The surface this nanobody covers is a short stretch of helix on a rhodanese domain-containing protein from Eubacteriales, where small and hydrophobic side chains lie beside acidic ones. The structures and outcomes described here come from a structure prediction model, and real binding may differ.

Target sequence: MREEKLLNYLKTSCHGRENRKSGRELARTLGIHVKDLQKLVKRLRKKKKPIASDQYGYYYAATAAELCDSMDFLQGMADGLMEDIRNMRGSLNSYREKEGEQNG

Starting nanobody: QVQLVESGGGLVQAGGSLRLSCAASGSISSILFAGWYRQAPGKQREVVATSIIGGPPDYADSVKGRFTISRDNDKNTVDLQMNNLKPEDTADYYCRARITLVSGGSSSYWGQGTQVTVSS

Backbone model:
């Protein structure tokens, strides 16, 4: 299956951070669309496979430190999204203030 | 919420020893991963030693046999014993930990760094 093909390719050709491959390159190598690649990575991670990633691509983590680096990268993206939500929530106050000014 | 505080850095002569300590404070359930990293001037940060809960420690080749990582889960500390220090060990040393909070979830934390200088 495509999932097993991806796992085997990462284990053999992308082992360790130095051998990471971009999502575009991996998708091309496997003959699949990039969005399908992302779904396969999520499935492998759900199965507890140590599939790491950063801003440059994907790899099979060679060490716990490498996997933790990838977890930190993903956490940074999640933190950014949470910050965006908090900032957007703050923007709701301007609609309250505009209503108060109209009443005033 | 969680704070990592490093101590034990300083100036030491080649062949000497230092013990770095990293104390984690806060509402901590467990320390899943802990590691010591270092960064020499003009170089990238590198892993020196790591400890994963329930597993054996792991070391960079350059420090094997000279450095020992240990942890005390009751005190939430992670120490690095550095023996037979060499000038090339000169760097800023950083503690890193991935911690499960009492409130649930886990997050990664870094200490502020402690400087180690090994003179020849």
């Amino acid at each position: 299956m495509r999932e097993e093909k991806l796992l085997n390719y990462l284990k053999t050709s992308c082992h360790g951070r130095e051998n990471r491959k971009s999502g575009r390159e991996l998708a091309r190598t496997l003959g699949i669309h990039v969005k399908d690649l992302q779904k396969l990575v999520k499935r492998l991670r759900k199965k507890k496979k140590p599939i790491a990633s950063d801003q440059y691509g994907y790899y099979y983590a060679a060490t716990a430190a490498e996997l933790c680096d990838s977890m930190d990268f993903l956490q940074g993206m999640a933190d950014g999204l949470m910050e965006d939500i908090r900032n957007m929530r703050g923007s709701l106050n301007s609609y309250r203030e505009k209503e108060g000014e109209q009443n005033g | 919420q969680v704070q990592l505080v490093e101590s034990g850095g300083g100036l030491v002569q080649a062949g000497g020893s230092l013990r770095l300590s990293c104390a984690a404070s806060g509402s901590i359930s467990s320390i899943l991963f802990a590691g010591w990293y270092r960064q020499a001037p003009g170089k990238q940060r590198e892993v020196v030693a790591t400890s994963i809960i329930g597993g054996p420690p792991d070391y960079a080749d350059s420090v094997k046999g000279r450095f020992t990582i240990s942890r005390d889960n009751d005190k939430n500390t992670v120490d690095l014993q550095m023996n037979n220090l060499k000038p090339e060990d000169t760097a800023d040393y950083y503690c890193r930990a991935r911690i499960t909070l009492v409130s649930g979830g886990s997050s990664s934390y870094w200490g502020q760094g402690t400087q180690v200088t090994v003179s020849s």

Residues are numbered sequentially along each chain, without an antibody numbering scheme. At the start, the binder's Phe33 in CDR1 rests against the target's Ala64, Ala65 and Cys68, and Ile52 in CDR2 also meets Ala64. CDR3 supplies the rest. Arg96 forms salt bridges with the target's Asp69 and Asp72, lies against Cys68 and hydrogen bonds to its backbone. Arg98 leans on the target's Met71 and pairs with Asp72, to which Ser108 makes a hydrogen bond.

Q: What happens with lysine in place of the binder's Ser108?

A: Computed binding goes down sharply. Serine hydrogen bonds to the target's Asp72, and although lysine might seem a natural partner for an aspartate, the model can no longer place the binder reliably. The long side chain may not fit where a small hydroxyl does.

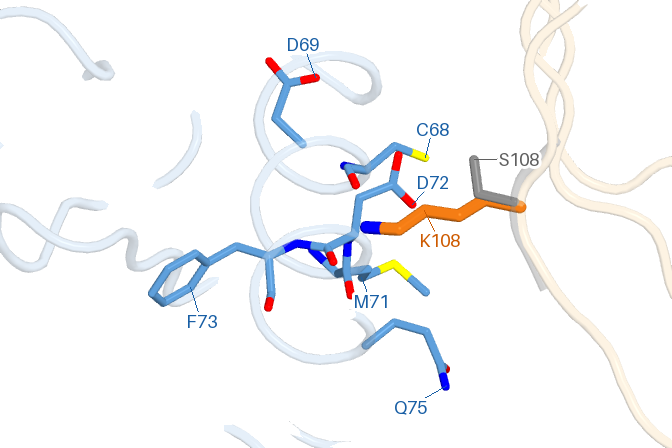
Lysine in place of Ser108, laid onto the earlier pose near the target's Met71, Asp72 and Gln75, with the old side chain gray, the new one orange and target residues blue. Here and below, any dashes link polar atoms that lie close in one sampled model; only those that persist from model to model count as bonds in the text.

Q: How does the binder fare with tyrosine in place of Arg96?

A: It ranks far worse. Arginine reaches the target's Asp69, Asp72 and Cys68, whereas the tyrosine design has no dependable pose. A neutral ring cannot form salt bridges, which probably matters beside these carboxylates.

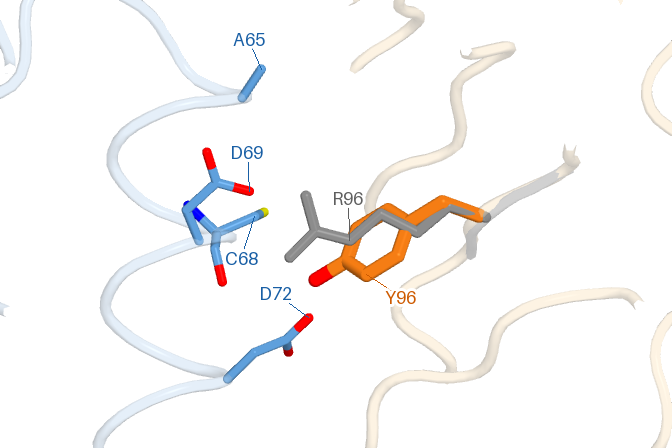
Tyrosine in place of Arg96, laid onto the earlier pose beside the target's Cys68, Asp69 and Asp72.

Q: What about aspartate in place of the binder's Ser108?

A: Predicted binding is much weaker, and the binder's position becomes uncertain. Where serine offers the target's Asp72 a hydrogen bond, aspartate would offer a like charge. With lysine also faring badly, the position seems to prefer something small and neutral.

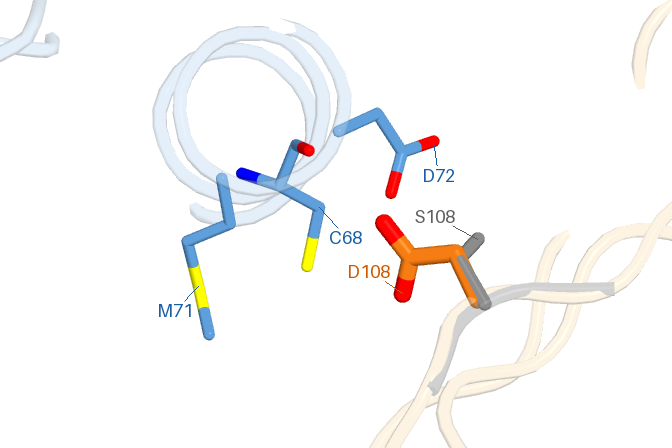
Aspartate in place of Ser108, laid onto the earlier pose near the target's Cys68, Met71 and Asp72.

Q: Suppose the binder has glutamate in place of Arg96?

A: The design scores far below the start and yields no trustworthy complex. The edit reverses the charge facing the target's Asp69 and Asp72, so attraction presumably gives way to repulsion.

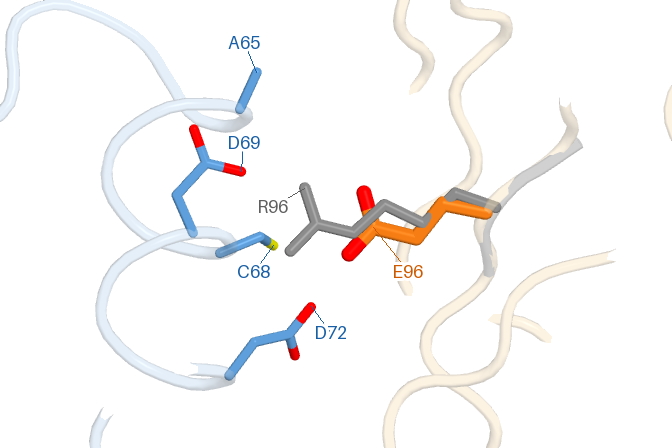
Glutamate in place of Arg96, laid onto the earlier pose beside the target's Cys68, Asp69 and Asp72.

Q: In CDR1, what comes of aspartate in place of Phe33?

A: This is a much poorer predicted binder. The ring covers the target's Ala64, Ala65 and Cys68, and without it the model finds no clear arrangement. That largely nonpolar patch probably offers a carboxylate little in return for the water it must shed.

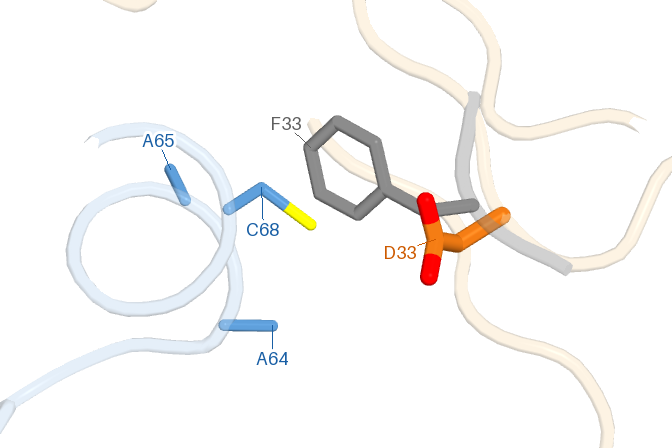
Aspartate in place of Phe33, laid onto the earlier pose by the target's Ala64, Ala65 and Cys68.

Q: And isoleucine in place of the binder's Phe33?

A: Computed binding goes down, though less steeply than with aspartate, and the pose is again in doubt. Hydrophobicity alone does not seem sufficient. Isoleucine branches close to the backbone, a shape that may sit poorly against the target's Ala64 and Cys68.

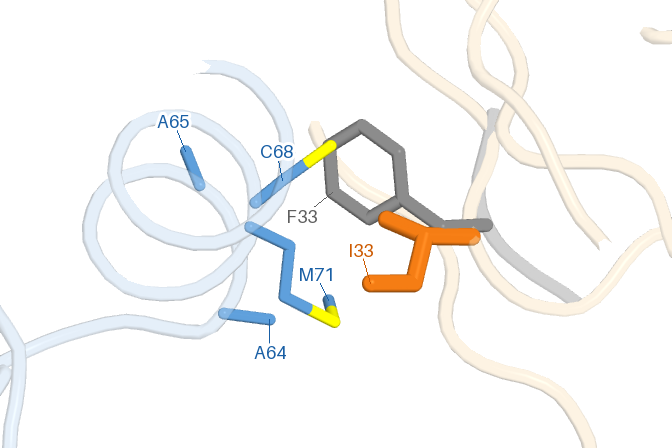
Isoleucine in place of Phe33, with the target's Ala64, Ala65, Cys68 and Met71.

Q: In CDR2, what is the effect of tyrosine in place of Ile52?

A: The design ranks worse than the start. Isoleucine makes a modest contact with the target's Ala64, while tyrosine leaves the docking unresolved. The larger ring may be hard to accommodate, but the contacts do not settle the cause.

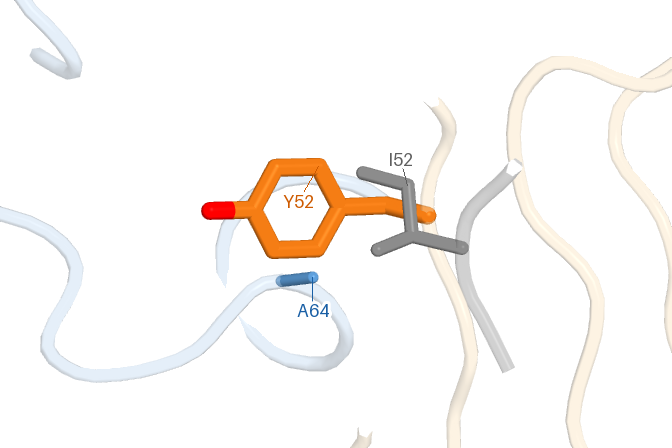
Tyrosine in place of Ile52, with the target's Ala64.

Q: What does asparagine in place of the binder's Arg96 do?

A: Predicted binding is far weaker, with no reliable placement. Asparagine can donate hydrogen bonds, but it lacks both the reach and the charge with which arginine engages the target's Asp69 and Asp72. Either loss could be responsible.

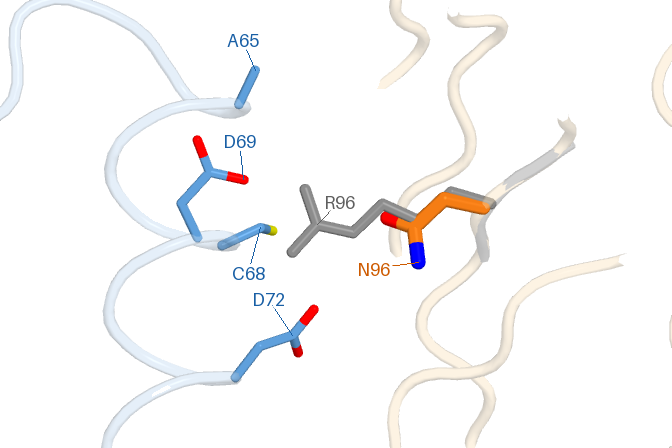
Asparagine in place of Arg96, laid onto the earlier pose beside the target's Cys68, Asp69 and Asp72.

Q: Elsewhere in CDR3, what follows from arginine in place of Ser107?

A: Computed binding goes up. Serine has no lasting contact with the target, whereas arginine lies along the target's Gln75 and forms a salt bridge with Asp79. Its length and charge apparently extend the interface farther along the helix. Arg107 is carried forward in what is now the best design so far.

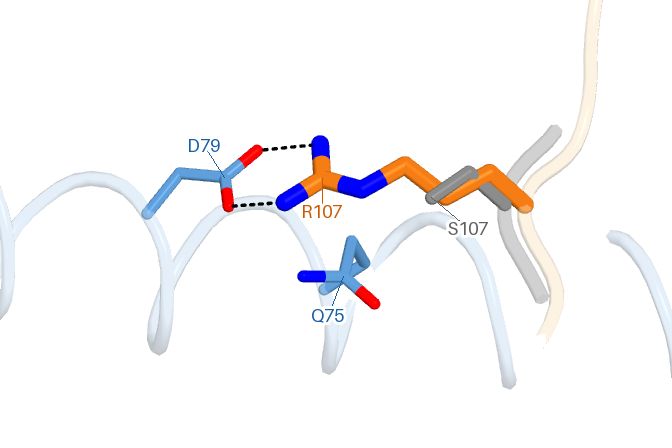
Arginine in place of Ser107, with the target's Gln75 and Asp79.

Q: What happens on that design with tyrosine in place of Arg98?

A: It is a better predicted binder. The salt bridge to the target's Asp72 disappears, but the ring keeps the contact with Met71 and adds Cys68. The binder's Ser108 also gains a backbone hydrogen bond to Asp72. Covering these sulfur-containing side chains seems worth more here than a charge pair, perhaps because Arg96 already balances Asp72. Tyr98 joins Arg107 in the best design so far.

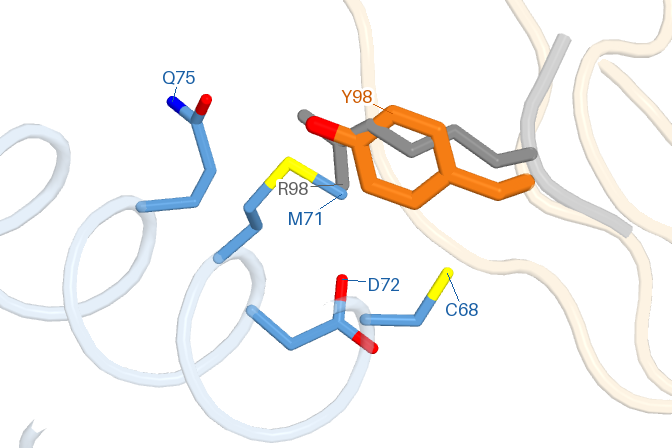
Tyrosine in place of Arg98, with the target's Cys68, Met71, Asp72 and Gln75.

Q: How about glutamine in place of the binder's Arg96?

A: It scores far below the best design so far, and the model cannot settle on a complex. Glutamine is longer than asparagine but just as neutral, which points to charge as what the target's Asp69 and Asp72 require.

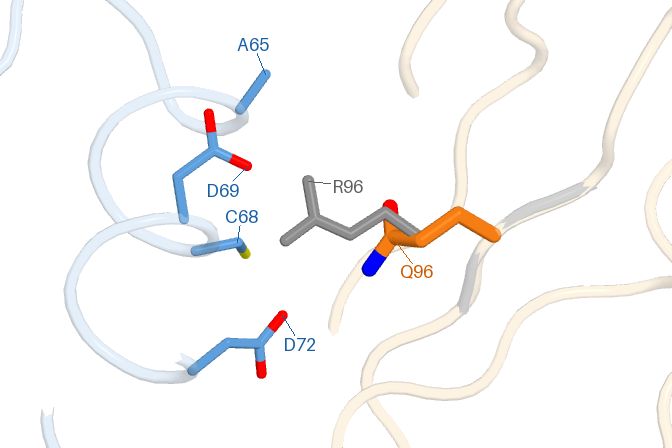
Glutamine in place of Arg96, laid onto the earlier pose beside the target's Cys68, Asp69 and Asp72.

Q: And lysine in place of the binder's Arg96?

A: Predicted binding is about the same. Lysine keeps the salt bridges to the target's Asp69 and Asp72, while the contacts with Cys68 go, as does the backbone hydrogen bond from the binder's Ser108. Those losses cost little, suggesting that positive charge is the essential feature here. Arg96 stays.

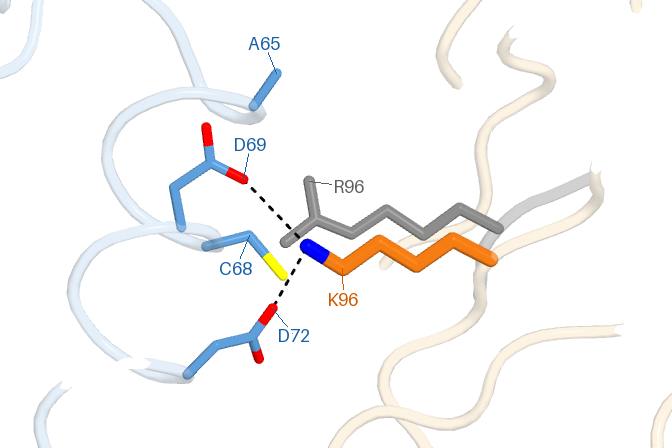
Lysine in place of Arg96, with the target's Cys68, Asp69 and Asp72.

Q: With Tyr98 and Arg107 present, what does lysine in place of Ser108 do?

A: The design ranks far worse than the best design so far. Serine now holds the target's Asp72 through both backbone and side chain, and lysine once more leaves the pose uncertain. Crowding remains a plausible reason.

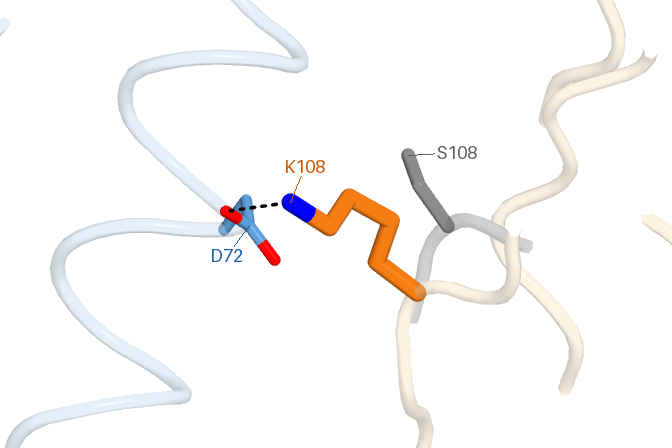
Lysine in place of Ser108, with the target's Asp72.

Q: What of aspartate in place of the binder's Arg107?

A: Computed binding drops steeply, and no convincing pose emerges. Aspartate is probably too short to lie along the target's Gln75, and it would repel Asp79 where arginine attracts it.

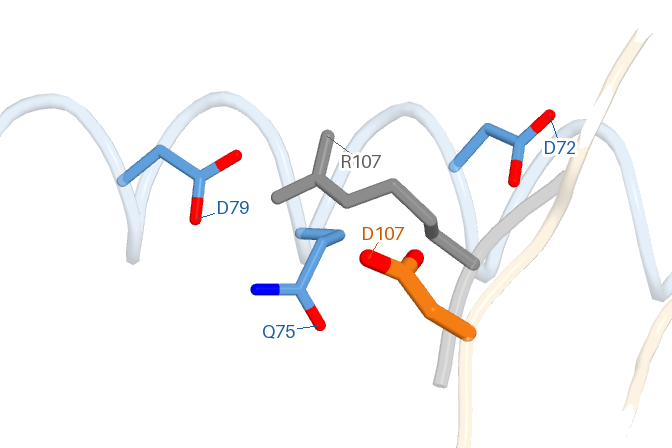
Aspartate in place of Arg107, with the target's Asp72, Gln75 and Asp79.

Q: What if the binder takes tyrosine in place of Phe33, phenylalanine in place of Ile52, tryptophan in place of Tyr98 and glycine in place of Ser108?

A: The combination is a far poorer predicted binder, with no dependable docking. Beforehand, Phe33 and Tyr98 cover the target's surface from Ala64 to Met71, Ile52 only grazes Ala64, and Ser108 bonds to Asp72. Larger rings may crowd the helix, and glycine removes a hydroxyl, but no single edit can be blamed.

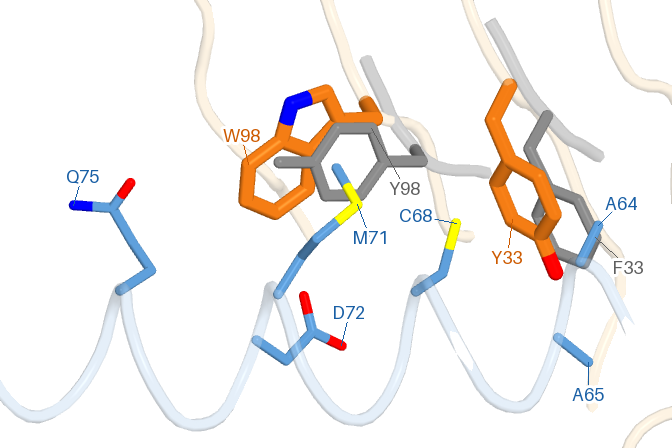
Tyrosine in place of Phe33 and tryptophan in place of Tyr98, with the target's Ala64, Cys68, Met71 and Asp72.

Q: Back in CDR1, how does alanine in place of Ser29 fare?

A: It scores level with the best design so far. Neither side chain makes a persistent contact with the target, so the hydroxyl probably contributes little. Ser29 is retained.

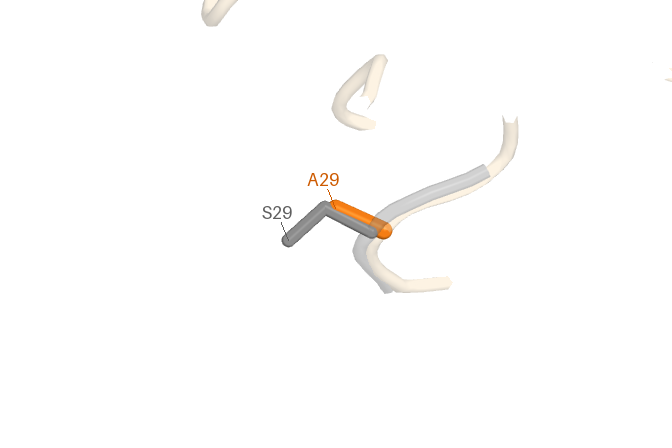
Alanine in place of Ser29, with no target residue close enough to be drawn.

Q: What results when the binder has leucine in place of Phe33, methionine in place of Ala34, asparagine in place of Ser103 and isoleucine in place of Gly105?

A: Predicted binding is stronger, and all these edits are kept. Leu33 still meets the target's Ala64 and Cys68 but lets go of Ala65. Ile105 reaches the target's Gln75, where glycine had no steady contact. Positions 34 and 103 stay out of regular contact before and after. Meanwhile the binder's Tyr98 now lies against Asp72, and Arg96 loses its hydrogen bond to the Cys68 backbone. The added packing could explain the gain, but the credit belongs to the set.

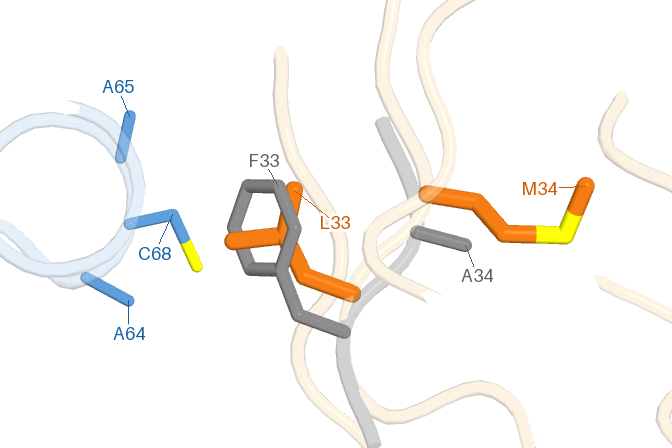
Leucine in place of Phe33 and methionine in place of Ala34, with the target's Ala64, Ala65 and Cys68.

This design is the best overall, ranking far better than the start, with a confidently modelled interface in which Arg96 hydrogen bonds to the backbone of the target's Ala65. It carries Leu33, Met34, Tyr98, Asn103, Ile105 and Arg107.

Final nanobody: QVQLVESGGGLVQAGGSLRLSCAASGSISSILLMGWYRQAPGKQREVVATSIIGGPPDYADSVKGRFTISRDNDKNTVDLQMNNLKPEDTADYYCRAYITLVNGISRSYWGQGTQVTVSS

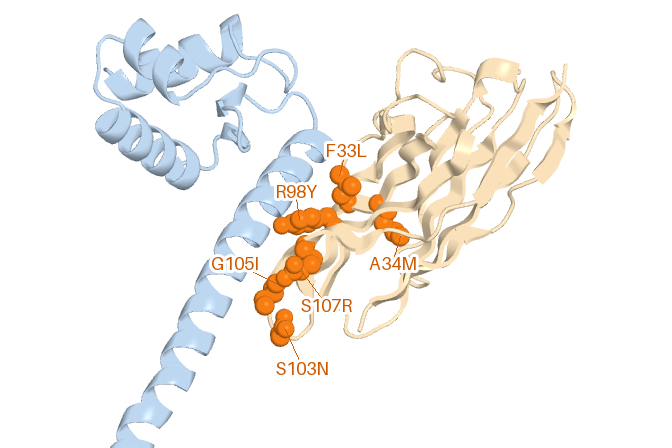
The whole final complex, with the target pale blue, the binder pale orange and the side chains that differ from the start as orange spheres.

For this target, the predictions favor positive charge facing the helix's aspartates and well-fitted packing beside them. Binder position 96 needs arginine or lysine for the target's Asp69 and Asp72, and arginine at 107 reaches Gln75 and Asp79. Position 108 does best as serine, hydrogen bonded to Asp72. At 98, tyrosine over Cys68 and Met71 is preferred to arginine. The patch around Ala64 and Cys68 suits phenylalanine at 33, or leucine with its accompanying edits, and isoleucine at 52. Isoleucine at 105 may add useful contact with Gln75.

The predictions argue against acidic side chains at binder positions 33, 96, 107 and 108, neutral ones at 96, isoleucine at 33 and tyrosine at 52. They also disfavor lysine at 108: even on this acidic surface, a positive charge seems to help only where it fits.